Client: How does a nanobody grip a mostly helical site where aromatic and aliphatic side chains sit among charged ones? The target is a T2SS substrate NttA domain-containing protein from Gammaproteobacteria, possibly just one domain of it.

Target sequence: MVKYKNLVLTCLFLTLLTISAAPKGMPKDAWLKSFMPAEVAWHCNDPKSPIKNDFKGSLAECNSKVTQLFVSCTTSVKNVSIPDVLVSRQEAIKYGSIVGECIGAYYFGGDHLKMFNAAQQKT

Starting nanobody: QVQLQESGGGLVQPGGSLRLSCAASGFTISDMYMRWYRQAPGEEREFVAFIYPLSGMTNYADSVKGRFTISRDNGKNTLYLQMNSLKPEDTAVYFCVASSRFSDESWGQGTQVTVSS

Predicted starting complex, target first:
């Protein structure tokens, strides 16, 4: 438990640190490649995750489902507009949070999608 | 310094209602993943309700769906749990919990809810 929590926090923290070190920021594709494993692990393993508390299948089944949602949310969902280059830690936190809530919205569906879409239109 | 203070617990008859409050200080509740957990004697802590920071989307344990409502008042920096149609099995200590993706959880001290004739 403690080892898992530290690994997830370390992966997310390392993702933020790599953005800070990049000369002109981090290209979207590079950021997504490093961010995806940590994000999937958070949704499927972290006790704070609503999906972790809801999902009935195996860890492998959760990882597969959440990976599909991650890909959809970062490539197909129009209300998730990630910049081509992330230039700051604050941008990584902002868009990481939007992606995470998009995953939750599509996982739970129904009113969750409605609320997510409404929140994005207010920005 | 992050602090969470629950209130509103008590003794109530089956079918009754209670509203729990969680006053937060040291952070803004709309920046955090806010949730309620509960723990009955001799049981593990059980997820009750969750509210997403950005969108305000909510999620509930199956055992409380349709009876409990999580909400927040960002102006008062306070999280709420409205509990209706209370049952004896809802008897527990209820905890307010806050976290971000980059921090450990912060837990309140808990408030006792007892549903009994």
């Amino acid at each position: 438990m403690v080892k898992y929590k530290n690994l997830v926090l370390t992966c997310l923290f390392l993702t933020l640190l790599t953005i800070s070190a990049a000369p002109k920021g981090m290209p979207k594709d590079a950021w997504l490649k490093s961010f995806m494993p940590a994000e999937v692990a958070w949704h499927c393993n972290d006790p704070k995750s609503p999906i972790k508390n809801d999902f009935k299948g195996s860890l492998a089944e959760c990882n597969s489902k959440v990976t599909q949602l991650f890909v959809s949310c970062t490539t197909s969902v129009k209300n998730v507009s990630i910049p081509d280059v992330l230039v700051s830690r604050q941008e990584a936190i902002k868009y990481g949070s939007i992606v995470g809530e998009c995953i939750g919205a599509y996982y739970f569906g129904g009113d969750h999608l409605k609320m997510f879409n409404a929140a994005q239109q207010k920005t | 310094q992050v602090q969470l203070q629950e209130s509103g617990g008590g003794l109530v008859q089956p079918g009754g209602s209670l509203r729990l409050s969680c006053a937060a200080s040291g952070f803004t509740i709309s920046d955090m993943y806010m949730r309620w957990y509960r723990q009955a004697p001799g049981e593990e802590r059980e997820f009750v309700a969750f509210i997403y920071p950005l969108s305000g989307m909510t999620n509930y344990a199956d055992s409380v769906k349709g009876r409990f409502t999580i909400s927040r008042d960002n102006g008062k920096n306070t999280l709420y749990l409205q509990m209706n149609s209370l049952k004896p099995e809802d008897t527990a200590v209820y905890f307010c919990v806050a976290s971000s993706r980059f921090s450990d959880e912060s837990w309140g001290q808990g408030t006792q809810v007892t549903v009994s004739s």

Consultant: It has to cover greasy surface without stranding charges. Every structure and outcome here comes from prediction rather than measurement. Numbering runs sequentially along each chain, not by an antibody scheme. Substitutions are in the binder, their contact partners are in the target, and each mutant is compared with the parent, the best design so far.

Client: Met32 in CDR1 has no steady contact, while Arg101 in CDR3 forms a salt bridge with target Glu39 and rests on Trp42. Should Met32 to Tyr with Arg101 to Trp be avoided?

Consultant: No, the pair boosts predicted binding and becomes the parent. Tyr32 meets target Ile93. Trp101 spreads across Phe35, Glu39, Trp42, His43, Gly96, Ser97 and Gly100, and hydrogen-bonds to the Gly96 backbone. The pose shifts, drawing CDR1 toward Lys94 and Ser97 while losing contacts at Pro50. Extra buried surface may help, but neither substitution can be credited alone.

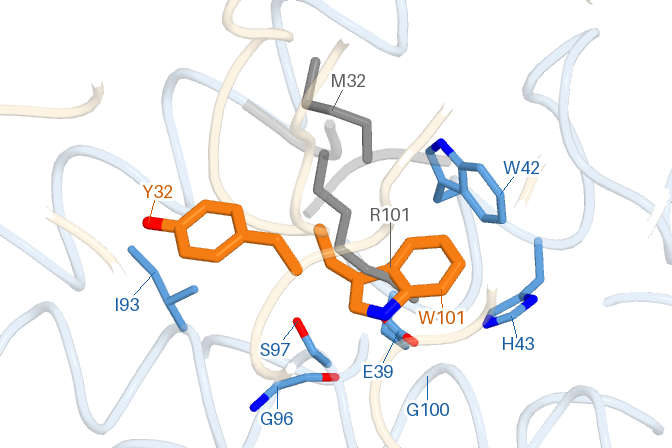
Arg101 to Trp and Met32 to Tyr near target Glu39, Trp42 and Ile93, with old side chains gray, new ones orange and target residues blue. Each close-up shows one of several predicted models, with close polar atoms joined by dashes; the text follows the consensus of the predictions, so the two can differ.

Client: Ser100 in CDR3 grazes target Ile93 and Ser97. Does Ser100 to Asp reduce affinity?

Consultant: Yes, predicted affinity decreases, so Ser100 stays. The aspartate presses on Ile93, where a carboxylate probably sheds water without compensation.

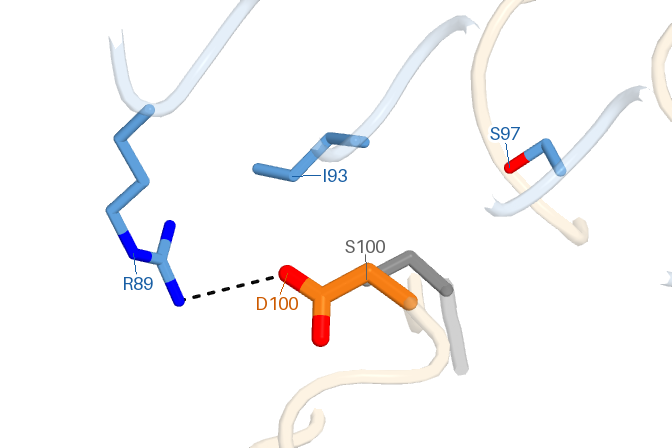
Ser100 to Asp beside target Arg89, Ile93 and Ser97.

Client: Ser55 in CDR2 hydrogen-bonds to target Glu101 through both backbone and side chain, and touches Met115. Trp101 covers the patch around Trp42. Does Ser55 to Leu with Trp101 to Leu enhance affinity?

Consultant: No, predicted affinity is greatly diminished, and no reliable pose emerges. Losing the hydroxyl or the broad ring could be responsible. The parent stands.

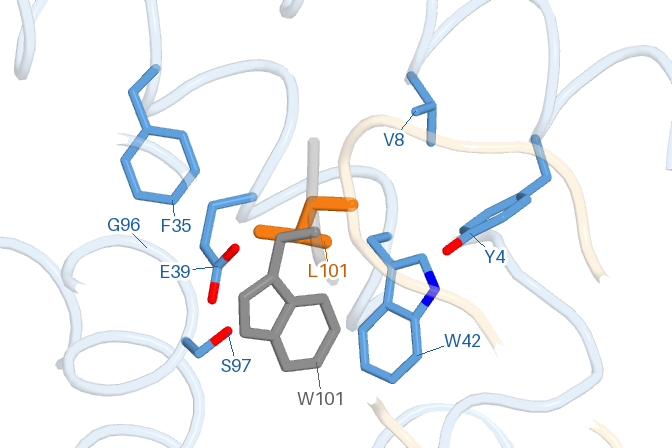
Trp101 to Leu near target Phe35, Glu39 and Trp42.

Client: Pro53 in CDR2 rests on target Ser97. Comment on whether Pro53 to Asn favours binding.

Consultant: It strongly disfavours predicted binding, leaving no convincing complex, so Pro53 stays. Proline's rigid ring may hold the loop in shape.

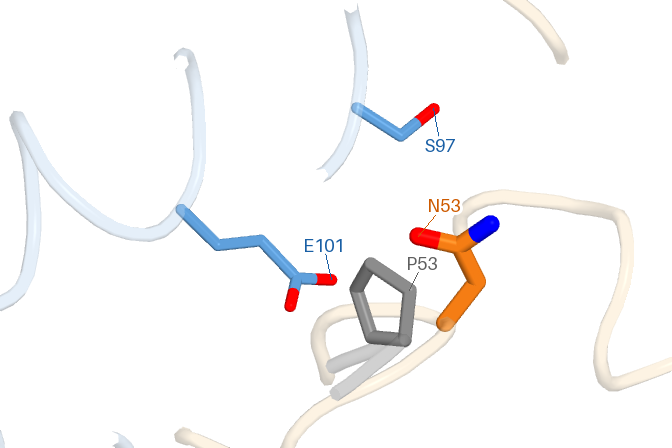
Pro53 to Asn beside target Ser97 and Glu101.

Client: Phe102 in CDR3 contacts target Leu12, Leu16, Phe35, Ala92 and Ile93. So if I introduce Phe102 to Gly, does binding go down?

Consultant: Yes, it is predicted to drop sharply, with no dependable pose. Glycine presumably leaves that hydrophobic patch uncovered. Phe102 stays.

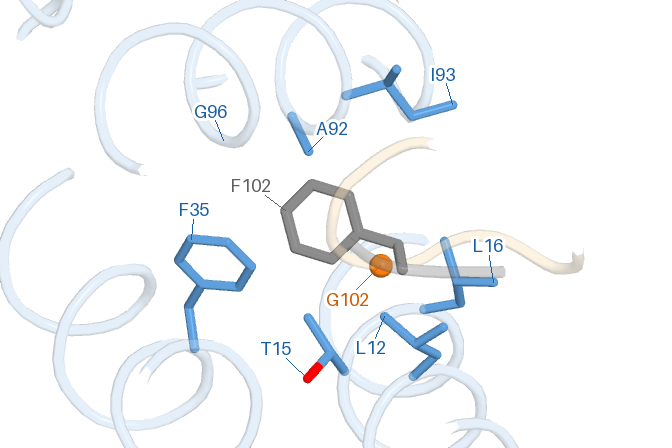
Phe102 to Gly near target Leu12, Leu16, Phe35 and Ile93.

Client: Tyr33 in CDR1 hydrogen-bonds to the target backbone at Ser97 and Glu101. Leu54 in CDR2 touches Phe116, and its backbone bonds to Glu101. True or false: Tyr33 to Ser with Leu54 to Asp would outperform the parent.

Consultant: False, it is predicted to underperform badly, with no settled pose, and is dropped. Serine may be too short for those bonds, and aspartate could repel Glu101.

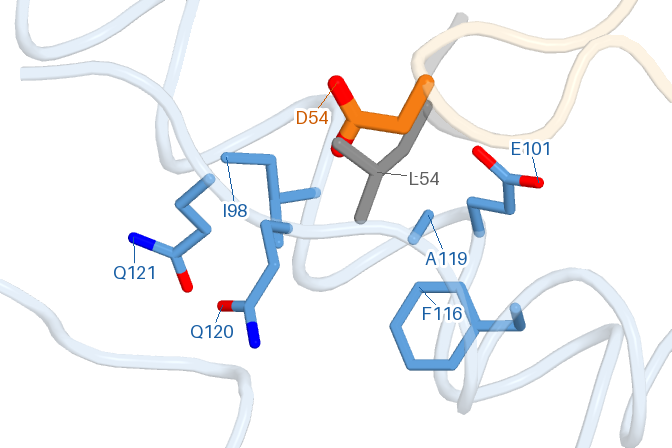
Leu54 to Asp, laid onto the parent's pose, near target Glu101 and Phe116.

Client: Starting again from that leucine against target Phe116, should Leu54 to Val be avoided?

Consultant: No, it improves predicted binding and becomes the parent. Val54 keeps the backbone bond and nestles among target Ile98, Glu101, Phe116 and Gln120. A shorter nonpolar side chain seems to seat more closely.

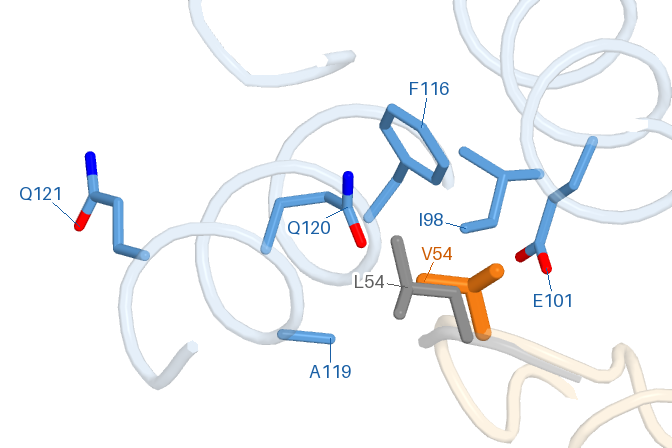
Leu54 to Val among target Ile98, Glu101, Phe116 and Gln120.

Client: Tyr32 lies on target Ile93. Ser55 bonds to Glu101 and now touches both Met115 and Phe116. Does Tyr32 to Leu with Ser55 to Asp reduce affinity?

Consultant: Yes, predicted affinity falls steeply and the pose becomes uncertain, so both are discarded. A carboxylate facing Glu101 is a plausible cause, though the lost ring may contribute.

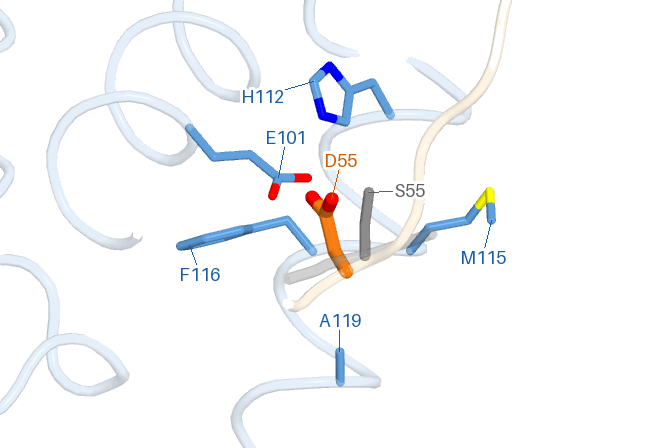
Ser55 to Asp, laid onto the parent's pose, near target Glu101 and Met115.

Client: In this parent, Trp101 touches target Phe35, Ala38 and Gly96. Does Trp101 to Tyr enhance affinity?

Consultant: No, predicted affinity is comparable, and the parent is kept. Tyrosine lies against Glu39, Trp42, Gly96, Ser97 and Gly100, apparently trading one set of contacts for an equivalent one.

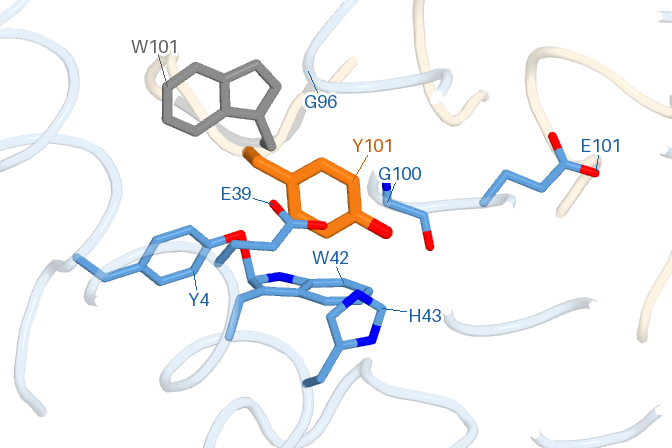
Trp101 to Tyr near target Glu39, Trp42 and Gly96.

Client: Ser55 bonds to target Glu101, and Glu105 in CDR3 forms a salt bridge with Lys48. Comment on whether Ser55 to Asn with Glu105 to Lys favours binding.

Consultant: The pair heavily disfavours predicted binding and yields no trustworthy pose, so neither is kept. Lysine could repel Lys48, and asparagine may be too bulky for serine's place.

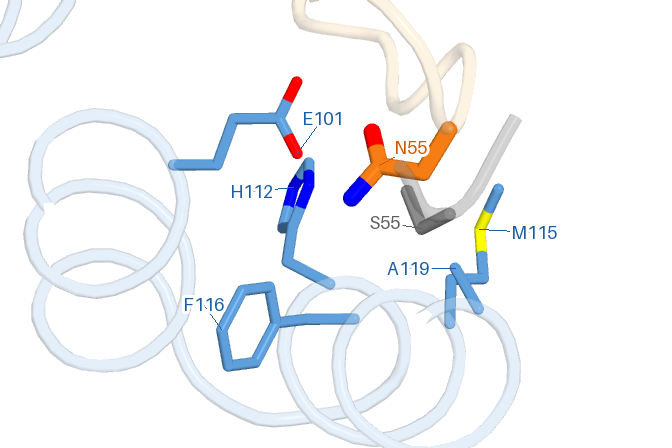
Ser55 to Asn near target Glu101, Met115 and Phe116.

Client: Tyr52 in CDR2 lies against target Glu101 and His112, and Pro53 against Ser97. If I introduce Tyr52 to Ala with Pro53 to Arg, does binding go down?

Consultant: Yes, it plunges in the prediction, with no clear placement. The mutant loses an aromatic face and proline's rigidity, and either might matter. The parent remains.

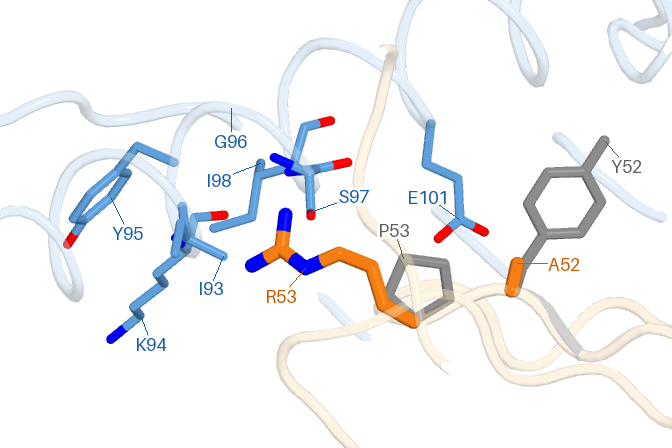
Pro53 to Arg and Tyr52 to Ala, laid onto the parent's pose, near target Ser97 and Glu101.

Client: Tyr32 rests on target Ile93, which Ser100 just brushes. True or false: Tyr32 to Pro with Ser100 to Gly would outperform the parent.

Consultant: False, it is predicted to fall far behind, without a credible pose, and is set aside. Proline could distort CDR1 while glycine loosens CDR3.

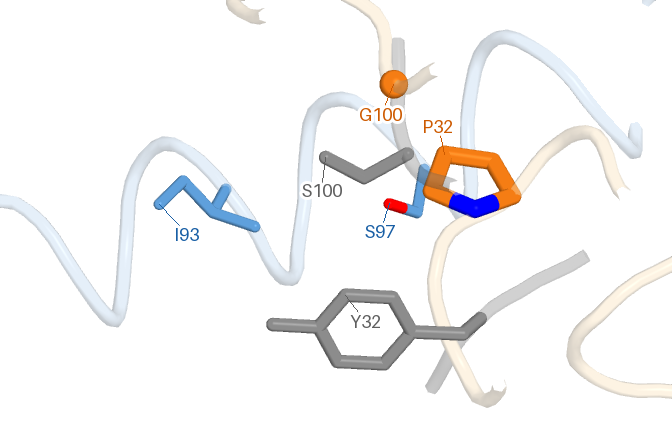
Tyr32 to Pro and Ser100 to Gly beside target Ile93 and Ser97.

Client: Gly56 in CDR2 skims target Met115, and Phe102 now contacts Arg89, Ala92 and Ile93. Should Gly56 to Ala with Phe102 to Tyr be avoided?

Consultant: Not necessarily; the pair is predicted to be neutral, so the parent stays. Ala56 still only skims Met115, and Tyr102 retains Ile93. Keeping a ring there may suffice.

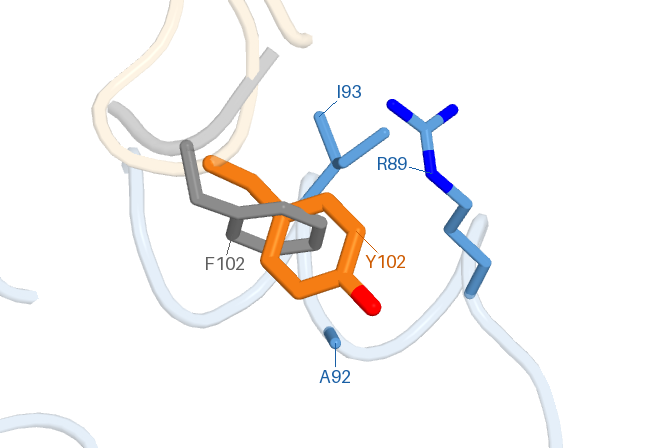
Phe102 to Tyr beside target Arg89, Ala92 and Ile93.

Client: With Ser55 bonded to target Glu101 and Phe102 on Ile93, does Ser55 to Asn with Phe102 to Tyr reduce affinity?

Consultant: Yes, predicted affinity decreases drastically, no firm pose appears, and the mutant is dropped. Since Tyr102 is tolerated alongside Ala56, suspicion falls on Asn55, which may not fit against Glu101 as serine does.

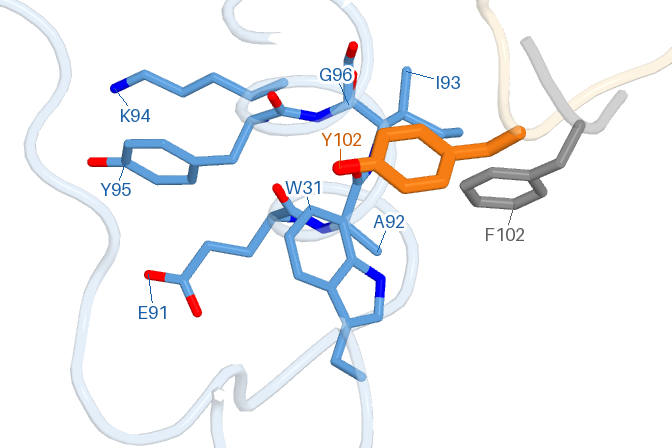
Phe102 to Tyr, laid onto the parent's pose, near target Trp31, Ala92 and Ile93.

Client: Trp101 sits on target Phe35, Ala38 and Gly96, while Asp104 in CDR3 has no lasting contact. Does Trp101 to Arg with Asp104 to Glu enhance affinity?

Consultant: Yes, predicted affinity is enhanced, making this the parent. Arg101 regains its salt bridge with Glu39 and its contact with Trp42. Glu104 just reaches Arg89, and the Phe102 backbone bonds to that arginine too. Charge matching may explain the pair's gain, and tryptophan is evidently dispensable here.

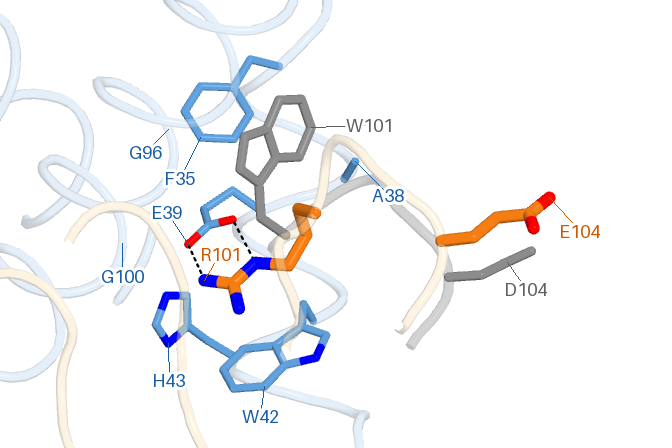
Trp101 to Arg and Asp104 to Glu, with target Phe35, Glu39 and Trp42.

Client: Phe27 in CDR1 makes no steady contact, and Ser103 in CDR3 lightly touches target Arg89 and Ile93. Comment on whether Phe27 to Gly with Ser103 to Gly favours binding.

Consultant: The pair favours predicted binding and becomes the parent. Neither glycine holds the target, so their contacts don't explain it. Added flexibility may let the loops settle: Tyr33 bonds to the Ser97 backbone, Ser100 meets Ile93 and Arg101 reaches Phe35, although Phe102 loses its bond to Arg89.

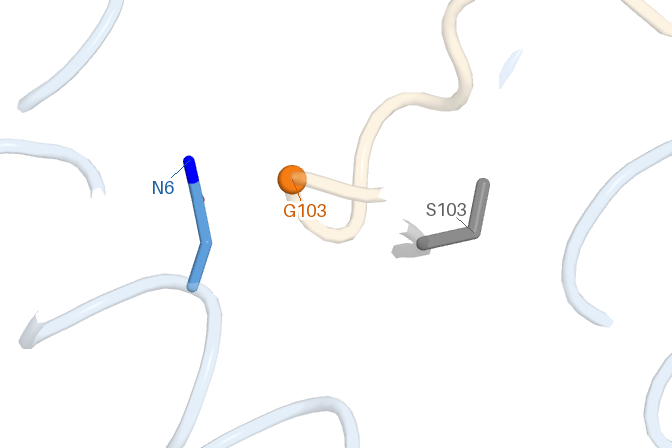
Ser103 to Gly, with the old binder laid onto the new pose and target Asn6 drawn.

Client: Tyr32 still covers target Ile93, and Ser55 still bonds to Glu101. If I introduce Tyr32 to Ser with Ser55 to Gly, does binding go down?

Consultant: Yes, predicted binding drops a long way and the pose is unresolved. Losing the ring, the hydroxyl at 55 or both could explain it. The parent stands.

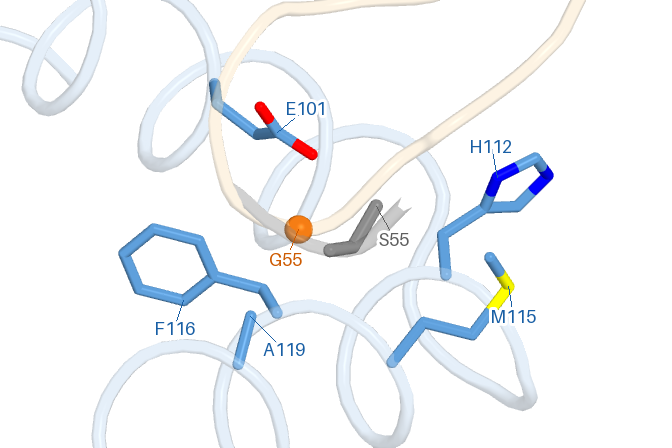
Ser55 to Gly near target Glu101, Met115 and Phe116.

Client: Which design comes out best overall?

Consultant: The current parent, carrying Phe27 to Gly, Met32 to Tyr, Leu54 to Val, Ser103 to Gly and Asp104 to Glu, with Arg101 restored. It is predicted to bind far better than the start, with a confidently modelled interface.

Final nanobody: QVQLQESGGGLVQPGGSLRLSCAASGGTISDYYMRWYRQAPGEEREFVAFIYPVSGMTNYADSVKGRFTISRDNGKNTLYLQMNSLKPEDTAVYFCVASSRFGEESWGQGTQVTVSS

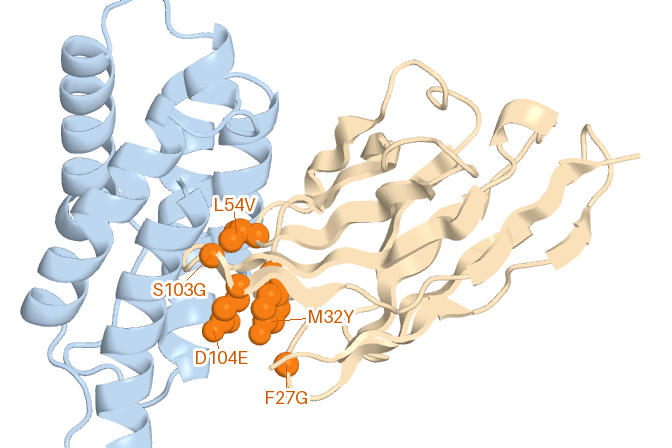
The whole final complex, with the target pale blue, the binder pale orange and side chains that differ from the start as orange spheres.

Client: What does this target want from a binder?

Consultant: The predictions favour hydrogen-bond donors around target Glu101, supplied by Tyr33, the Val54 backbone and Ser55, with rigid Pro53 and aromatic Tyr52 alongside. Position 54 suits a compact hydrophobe against target Ile98 and Phe116. Rings at binder positions 32 and 102 cover Ile93, and Phe102 also reaches Trp31 and Phe35. Complementary charges complete the interface: binder Arg101 pairs with target Glu39, though an aromatic also serves there, and binder Glu104 with target Arg89.

They disfavour aspartate at 100, asparagine at 53 and glycine at 102. Every mutant replacing Ser55 or Tyr32 also fares far worse, though always with another substitution present, so keeping both is the cautious choice.